# Binder substitutions against an AraC effector-binding domain-containing protein

The target is an AraC effector-binding domain-containing protein from Bacillota.

Target sequence: MDVSYKKQSLTFIGYHTFIDPQKGYEECPAFWEQGYRQRFAHLYNTMTPENALEQAMLDNHIGAYGICLMKDGKLDYWIAGLYSGGEVPSGLEILEVPESIFAMFTTQGPLPDSLQSLNTEIYEKWLPSEGLKHGAMRDMIIEVYSDQDPASPAYECAIWMPVLKGAQL

Starting minibinder sequence: DDDELLFLLMLLMMIMMMIMMAYMRRRRRGEEDDKKRSFKVAGHKFEYRVKDDKLYFKFPDGKETIFDLS

In silico complex, binder last:
């Protein structure tokens, strides 16, 4: 995995739900399936938006980011894109992430193996060592999906995590 | 531990995205892929297969749920 550090603010647009962590194995797949049927299926099969929601989904690339936040003992799960400044139709919400330093982890390879390996390396190796030095905050994790074929050996994805200290420890 | 649970749920979220994206791409190209596939989260095995616009999703306790993708 490659690691880099970048200070940035982020404005996301998307939809979200609060997941009980003890039911996450059931609630996370259900959330994705409901979102697919309600928001993604028509748009991503046709690439022709038919309403304001689908237009915003397309314009903001909603689906390119998955965001997991810890809030009040629950996981706030977002399926999102970067906000492009347009109207926010009913059914979508804004998430503001104030300026923070992000550790950015990148990998290449087909899903699910490349992602599973990246996740394991961050949790088992990076967090207990370099993560301590950088002050990894672990209250937010951002997953970044590329618009490539996920079965491709060239598929790229990323995980972003806020830290207290960038490259200049 | 809370950090481990967060990473496990994040991994599950990305795998669900992968399943949906792969299905949508194959559907647009008129391709079929009905192979059984598996992945693990914290040592717990999940299995899935997409066939006839349905996602057959099997949890580690053996429960199977069918999601309609059509």
């Amino acid at each position: 995995m490659d690691v880099s550090y970048k200070k940035q603010s982020l404005t996301f647009i998307g939809y979200h739900t609060f997941i009980d962590p003890q039911k996450g194995y059931e609630e996370c797949p259900a959330f994705w399936e409901q979102g697919y049927r309600q928001r993604f299926a028509h748009l991503y099969n046709t690439m022709t938006p038919e309403n304001a929601l689908e237009q915003a989904m397309l314009d903001n690339h909603i689906g390119a980011y998955g965001i997991c936040l810890m809030k009040d003992g629950k996981l706030d799960y977002w399926i999102a894109g970067l906000y492009s400044g347009g109207e926010v139709p009913s059914g979508l919400e804004i998430l503001e992430v104030p300026e923070s330093i992000f550790a950015m982890f990148t990998t290449q390879g087909p899903l699910p193996d490349s992602l599973q390996s990246l996740n394991t390396e961050i949790y088992e190796k990076w967090l207990p060592s370099e993560g301590l030095k950088h002050g990894a905050m672990r209250d937010m994790i951002i997953e970044v999906y590329s618009d490539q074929d996920p079965a491709s050996p060239a598929y790229e994805c990323a995980i972003w995590m806020p830290v207290l200290k960038g490259a200049q420890l | 531990d809370d950090d481990e649970l967060l990473f496990l749920l994040m991994l599950l979220m990305m795998i669900m995205m992968m399943i949906m994206m792969a299905y949508m791409r194959r559907r647009r190209r008129g391709e079929e892929d009905d192979k059984k596939r598996s992945f693990k989260v914290a040592g717990h095995k999940f299995e899935y297969r997409v066939k006839d616009d349905k996602l057959y999703f099997k949890f580690p306790d053996g429960k199977e749920t069918i999601f309609d993708l059509s």

Every structure and every effect on binding described here is computed, not measured.

## 1. F57Q

Does the binder's F57Q variant retain, exceed or fall short of the binding of the current lead, here the starting design?

Prediction: It falls short. Binder F57, in the third strand, has no steady target contact, so contacts do not explain why the variant cannot be placed confidently. The ring may support the binder's own fold.

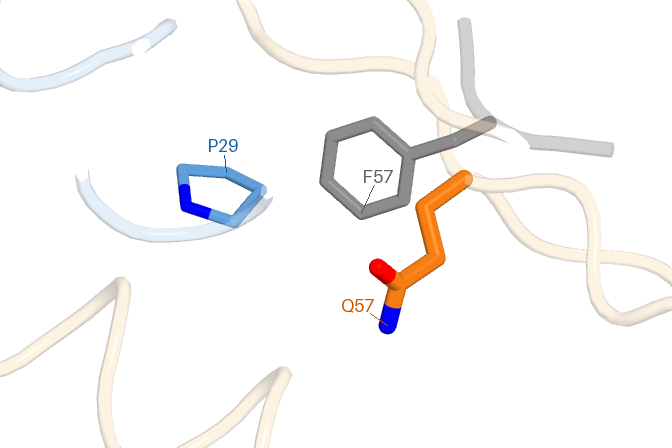
F57Q near target P29, with the old side chain gray, the new one orange and target residues blue. Dashes in these pictures mark polar contacts in a single prediction; only those that persist from model to model count as bonds in the text.

## 2. M14R and R25W

Is the M14R, R25W variant worse at binding than the current lead?

Prediction: Yes, far worse. In the binder's helix, M14 packs against target L115, E143, Y145 and C157, and R25 against target D149. The variant has no reliable pose. Burying a charge at position 14 could be costly, but the two substitutions are not separated here.

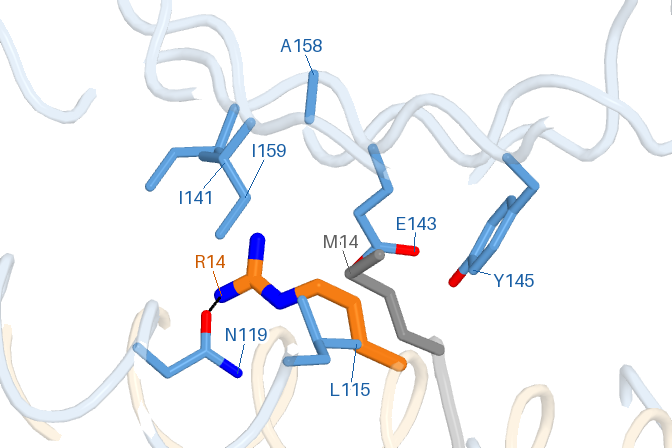
M14R among target L115, E143 and Y145.

## 3. M10Y

Does the M10Y variant bind more tightly than the current lead?

Prediction: No, far less tightly. The binder's helical M10 lies against I141, E143 and I159 on the target's strands. With tyrosine, the placement becomes uncertain, suggesting that a rigid ring fits poorly where a flexible chain sat.

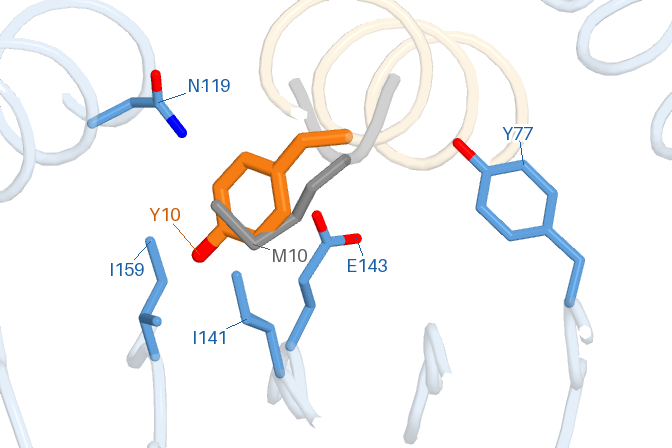
M10Y beside target I141, E143 and I159.

## 4. F57Y

Does F57Y weaken binding?

Prediction: Yes, it does. No dependable complex emerges, although the ring is kept and binder F57 has no lasting target contact to lose. Glutamine and tyrosine both add polarity, which this part of the binder may tolerate poorly.

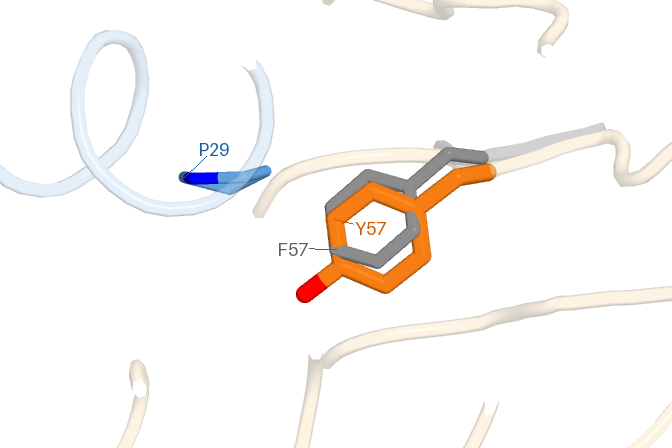
F57Y near target P29.

## 5. M10L and R28L

Does the M10L, R28L variant retain, exceed or fall short of the current lead's binding?

Prediction: It falls far short. Binder M10 contacts target I141, E143 and I159, while R28, further along the helix, hydrogen-bonds to the backbone of target Y44. Leucine is branched, unlike methionine, and its side chain cannot form arginine's hydrogen bond. Either change could underlie the unresolved pose.

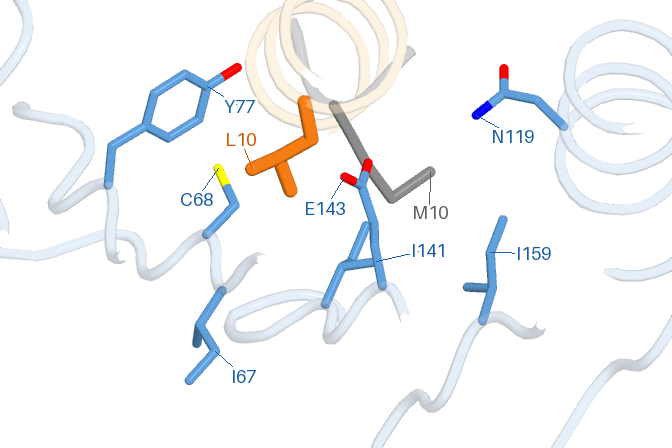
M10L beside target I141, E143 and I159.

## 6. F7Y and A22V

Is the F7Y, A22V variant worse at binding than the current lead?

Prediction: Yes, worse, with no trustworthy pose. Binder F7 nestles among target N119, I122, Y123, L127, I141 and M161, whereas A22 makes no consistent contact. A hydroxyl may be unwelcome in that largely nonpolar pocket, or valine may strain the binder's helix.

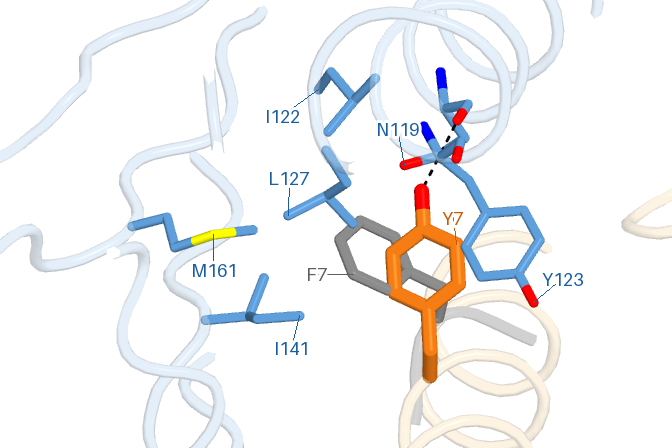
F7Y among target I122, Y123, L127 and M161.

## 7. E4A and M16A

Does the E4A, M16A variant bind more tightly than the current lead?

Prediction: No, far less tightly. Along the binder's helix, E4 rests on target Y123, and M16 on target P29 and W32. The variant finds no settled position. Alanine probably leaves these surfaces uncovered, though the loss cannot be assigned to either site.

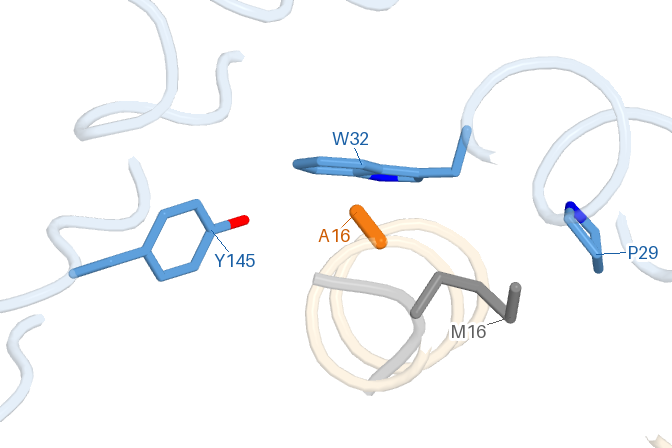
M16A beside target P29 and W32.

## 8. D3Q

Does D3Q weaken binding?

Prediction: No, binding looks unaffected. Binder D3, early in the helix, forms a salt bridge with target R138. Neutral Q3 instead packs against target L127 and R138 and hydrogen-bonds to the M137 backbone. Binder D1 takes up a salt bridge to R138, perhaps compensating. The substitution is not kept.

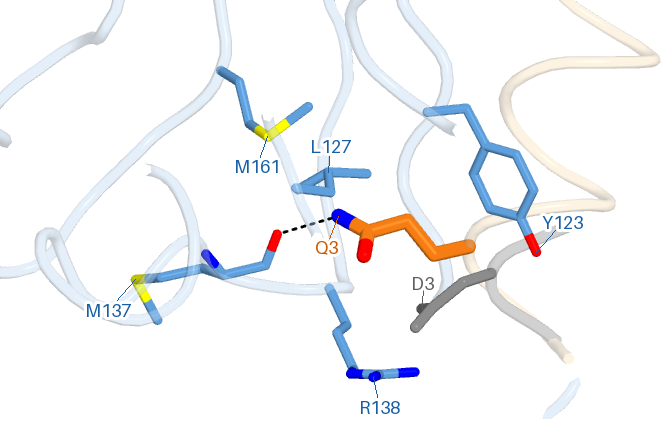
D3Q near target L127, M137 and R138.

## 9. L5I

Does the L5I variant retain, exceed or fall short of the current lead's binding?

Prediction: It retains it. Both side chains reach from the binder's helix to target P21, and their similar size and hydrophobicity probably make them interchangeable. The lead keeps L5.

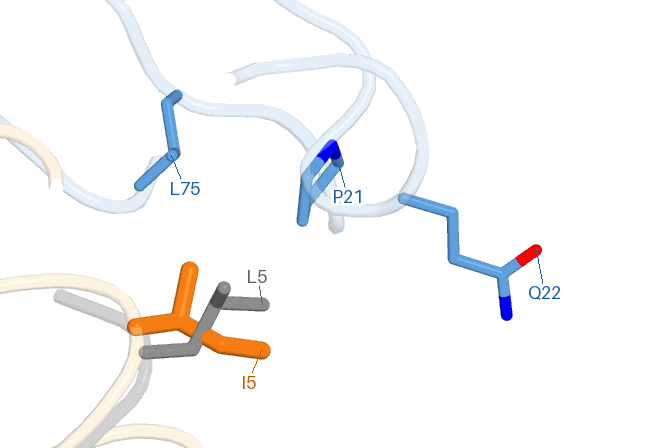
L5I beside target P21.

## 10. M10P

Is the M10P variant worse at binding than the current lead?

Prediction: Yes, far worse, and its pose is undetermined. Proline disrupts helices and is unlikely to match binder M10's reach to target I141, E143 and I159. Together with the tyrosine and leucine variants, this suggests the site favors a long, unbranched side chain.

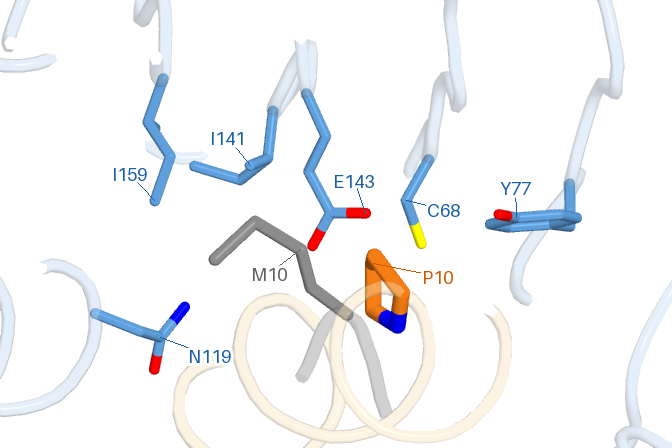
M10P near target I141, E143 and I159.

## 11. F67N

Does the F67N variant bind more tightly than the current lead?

Prediction: No, far less tightly. Binder F67, in the fourth strand, covers P29 and E33 on a target helix. The variant cannot be positioned reliably, perhaps because small, polar asparagine offers too little nonpolar surface.

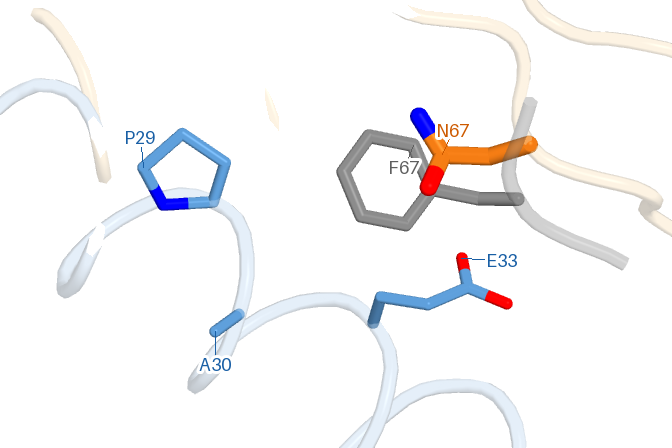
F67N beside target P29 and E33.

## 12. M13L and M21R

Does combining M13L with M21R weaken binding?

Prediction: No, it strengthens it. In the binder's helix, M13 contacts target W32, G66 and Y77, while L13 settles against C28 and Y77. Binder M21 only grazes target D147 and P150, but R21 forms a salt bridge with D147 and a hydrogen bond to the G63 backbone. A long cationic side chain plausibly suits this acidic loop, though neither substitution is tested alone. Both enter the current lead.

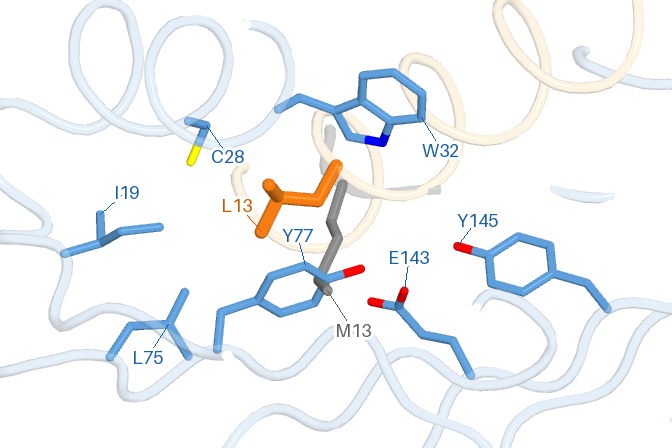
M13L among target C28, W32 and Y77.

## 13. L5F and A22I

Does the L5F, A22I variant retain, exceed or fall short of the current lead's binding?

Prediction: It falls far short. Binder L5 touches target P21, and A22 now lies against target P150. Both substitutions add bulk to the helix, so crowding at either site might explain the lack of a convincing pose.

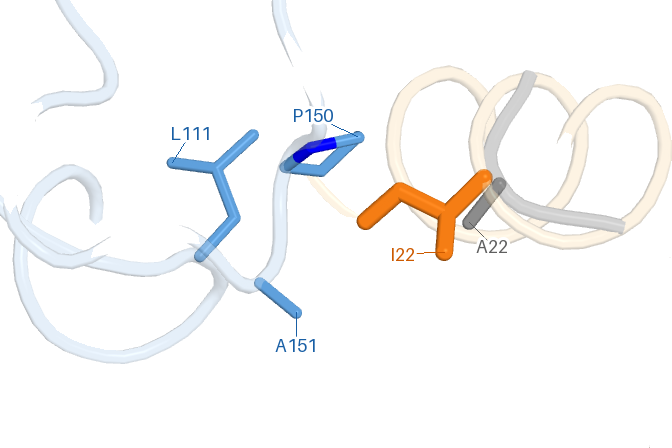
A22I near target L111 and P150.

## 14. L6M and M17H

Is the L6M, M17H variant worse at binding than the current lead?

Prediction: Yes, worse. Binder L6 contacts target M70 and I141, while M6 contacts M70 and L75. Mid-helix, binder M17 packs against target W32, I79 and Y145, but H17 meets only F40. The binder's N-terminal end also loses contacts with target Y123 and R138. The loss may reflect this rearrangement, with neither substitution singled out.

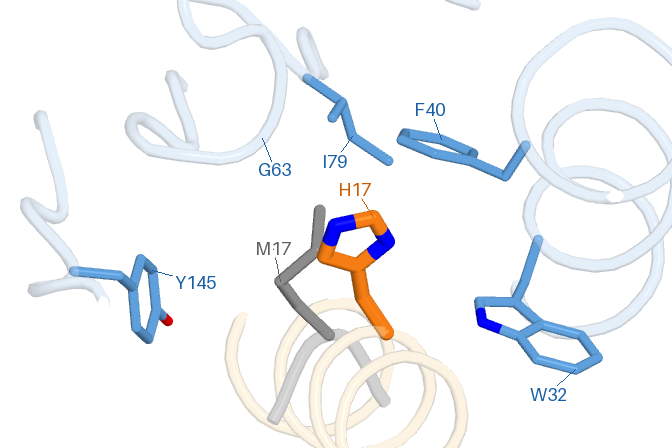
M17H among target W32, F40, I79 and Y145.

## 15. R25W

Does the R25W variant bind more tightly than the current lead?

Prediction: Yes, far more tightly. Late in the binder's helix, R25 touches only target D149, whereas W25 spreads across Q148, D149 and P150. The broad indole ring likely covers this loop better, even though binder D3 loses its salt bridge to target R138. R25W joins the lead. The result also casts suspicion on M14R in variant 2, although that variant came from an earlier lead.

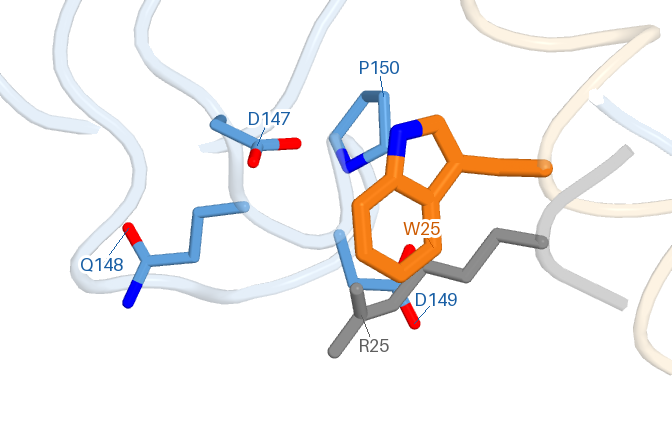
R25W against target Q148, D149 and P150.

## 16. L6M and F67L

Does combining L6M with F67L weaken binding?

Prediction: No, it strengthens it. Binder M6 keeps leucine's contacts with target P21, M70 and L75 and adds K74. Binder F67 touches only target P29 in this lead, while L67 also reaches E33. Neighboring binder D68 gains a backbone hydrogen bond with target E33 and a salt bridge with R37. Methionine's reach and leucine's compact nonpolar shape may both help, but their shares are unknown. Both are carried forward.

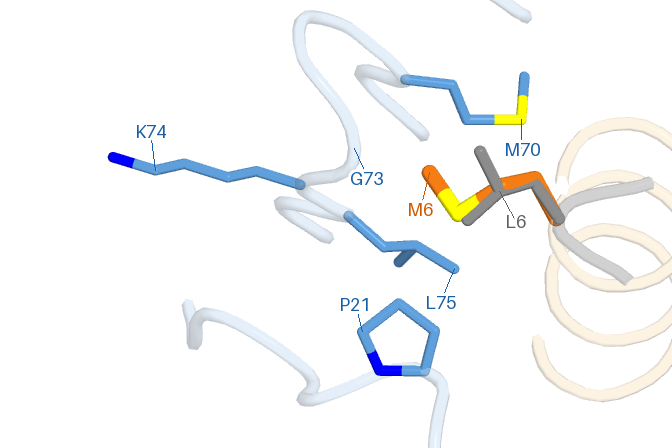
L6M among target P21, M70, K74 and L75.

## 17. R28L and A42L

Does the R28L, A42L variant retain, exceed or fall short of the current lead's binding?

Prediction: It falls short. Binder R28 contacts target M47, while L28 meets target R37. In a binder loop, position 42 keeps its backbone hydrogen bond to target E124. The whole pose shifts, pulling binder L5 from target P21 and M6 from target K74 and L75. That may explain the loss, but either substitution could cause it.

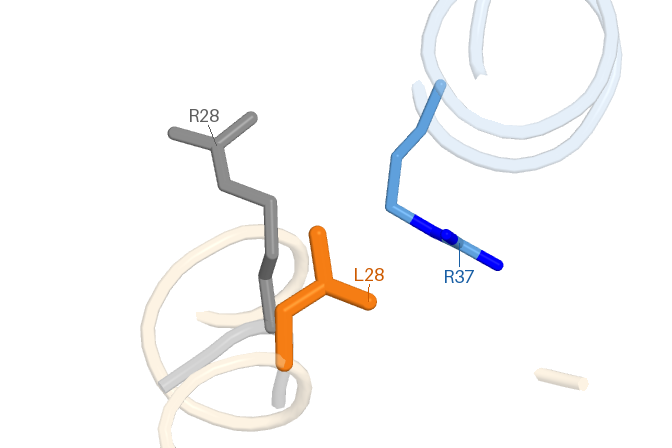
R28L near target R37.

## 18. F39L and L67P

Is the F39L, L67P variant worse at binding than the current lead?

Prediction: Yes, far worse. In the binder's first strand, F39 packs against target L115 and Q116, whereas the smaller L39 merely brushes P112 and Q116. Binder P67 loses leucine's contacts with target P29 and E33, and proline may distort its strand. Thinner packing at both sites probably contributes.

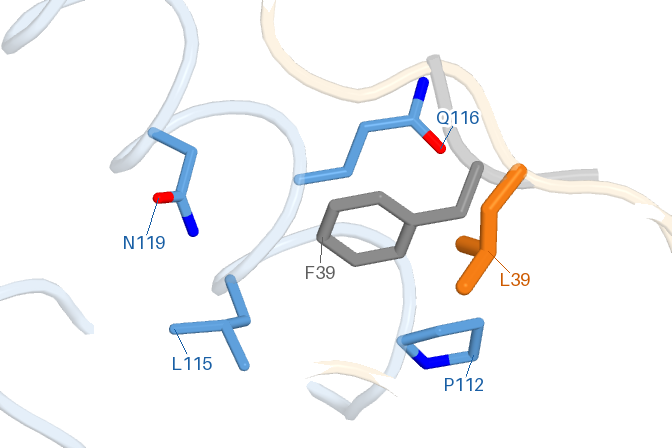
F39L near target P112, L115 and Q116.

## 19. M17H

Does the M17H variant bind more tightly than the current lead?

Prediction: No, about as tightly. Binder H17 keeps methionine's packing against target W32 and Y145 and loses I79, but hydrogen-bonds to target Y77 and the G63 backbone. Polar bonds may offset the lost nonpolar contact, so variant 14's loss need not come from histidine itself. The lead keeps M17.

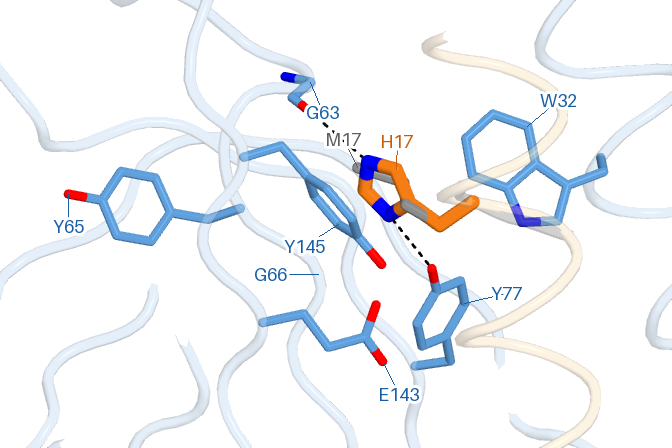
M17H among target W32, G63, Y77 and Y145.

## The final design

The best design overall is variant 16, carrying L6M, M13L, M21R, R25W and F67L. Its interface is modelled with confidence, and it is predicted to bind far better than the starting design.

Final sequence: DDDELMFLLMLLLMIMMMIMRAYMWRRRRGEEDDKKRSFKVAGHKFEYRVKDDKLYFKFPDGKETILDLS

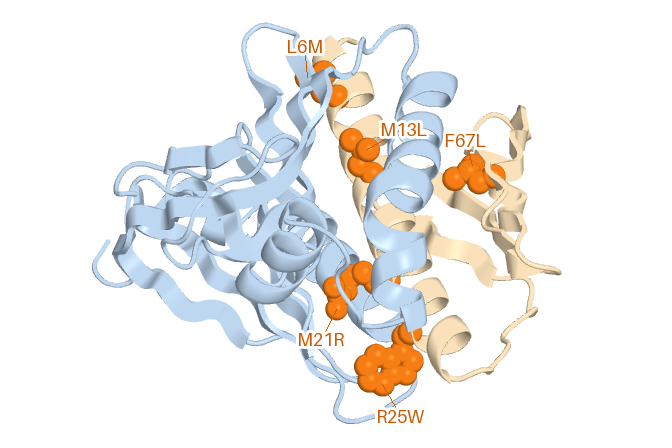
The final complex, with the target pale blue, the binder pale orange and side chains that differ from the start as orange spheres.

## What this target wants from a binder

The predictions favor a largely hydrophobic helix. Binder M6, L9 and L13 gather around target L75, M10 meets target I141, M14 and M18 cover target L115, and M16, M17 and M20 surround target W32. Methionine is preferred at position 10, while position 17 can also accept histidine.

Later in the helix, the predictions favor tryptophan at 25, against target Q148 to P150, the clearest single gain. Arginine at 21, adopted together with L13, hydrogen-bonds to the backbone of target G63 and S146. On the binder's strands, nonpolar F39 covers target L115 and Q116, and L67 covers target P29 and E33, with D68 pairing with target R37.

The predictions argue against tyrosine or proline at binder position 10, polar replacements at 57 and asparagine at 67. Less certainly, since these changes came in pairs, they disfavor a charge at 14, smaller side chains at 16 or 39, branched ones at 22, leucine at 28 and proline at 67.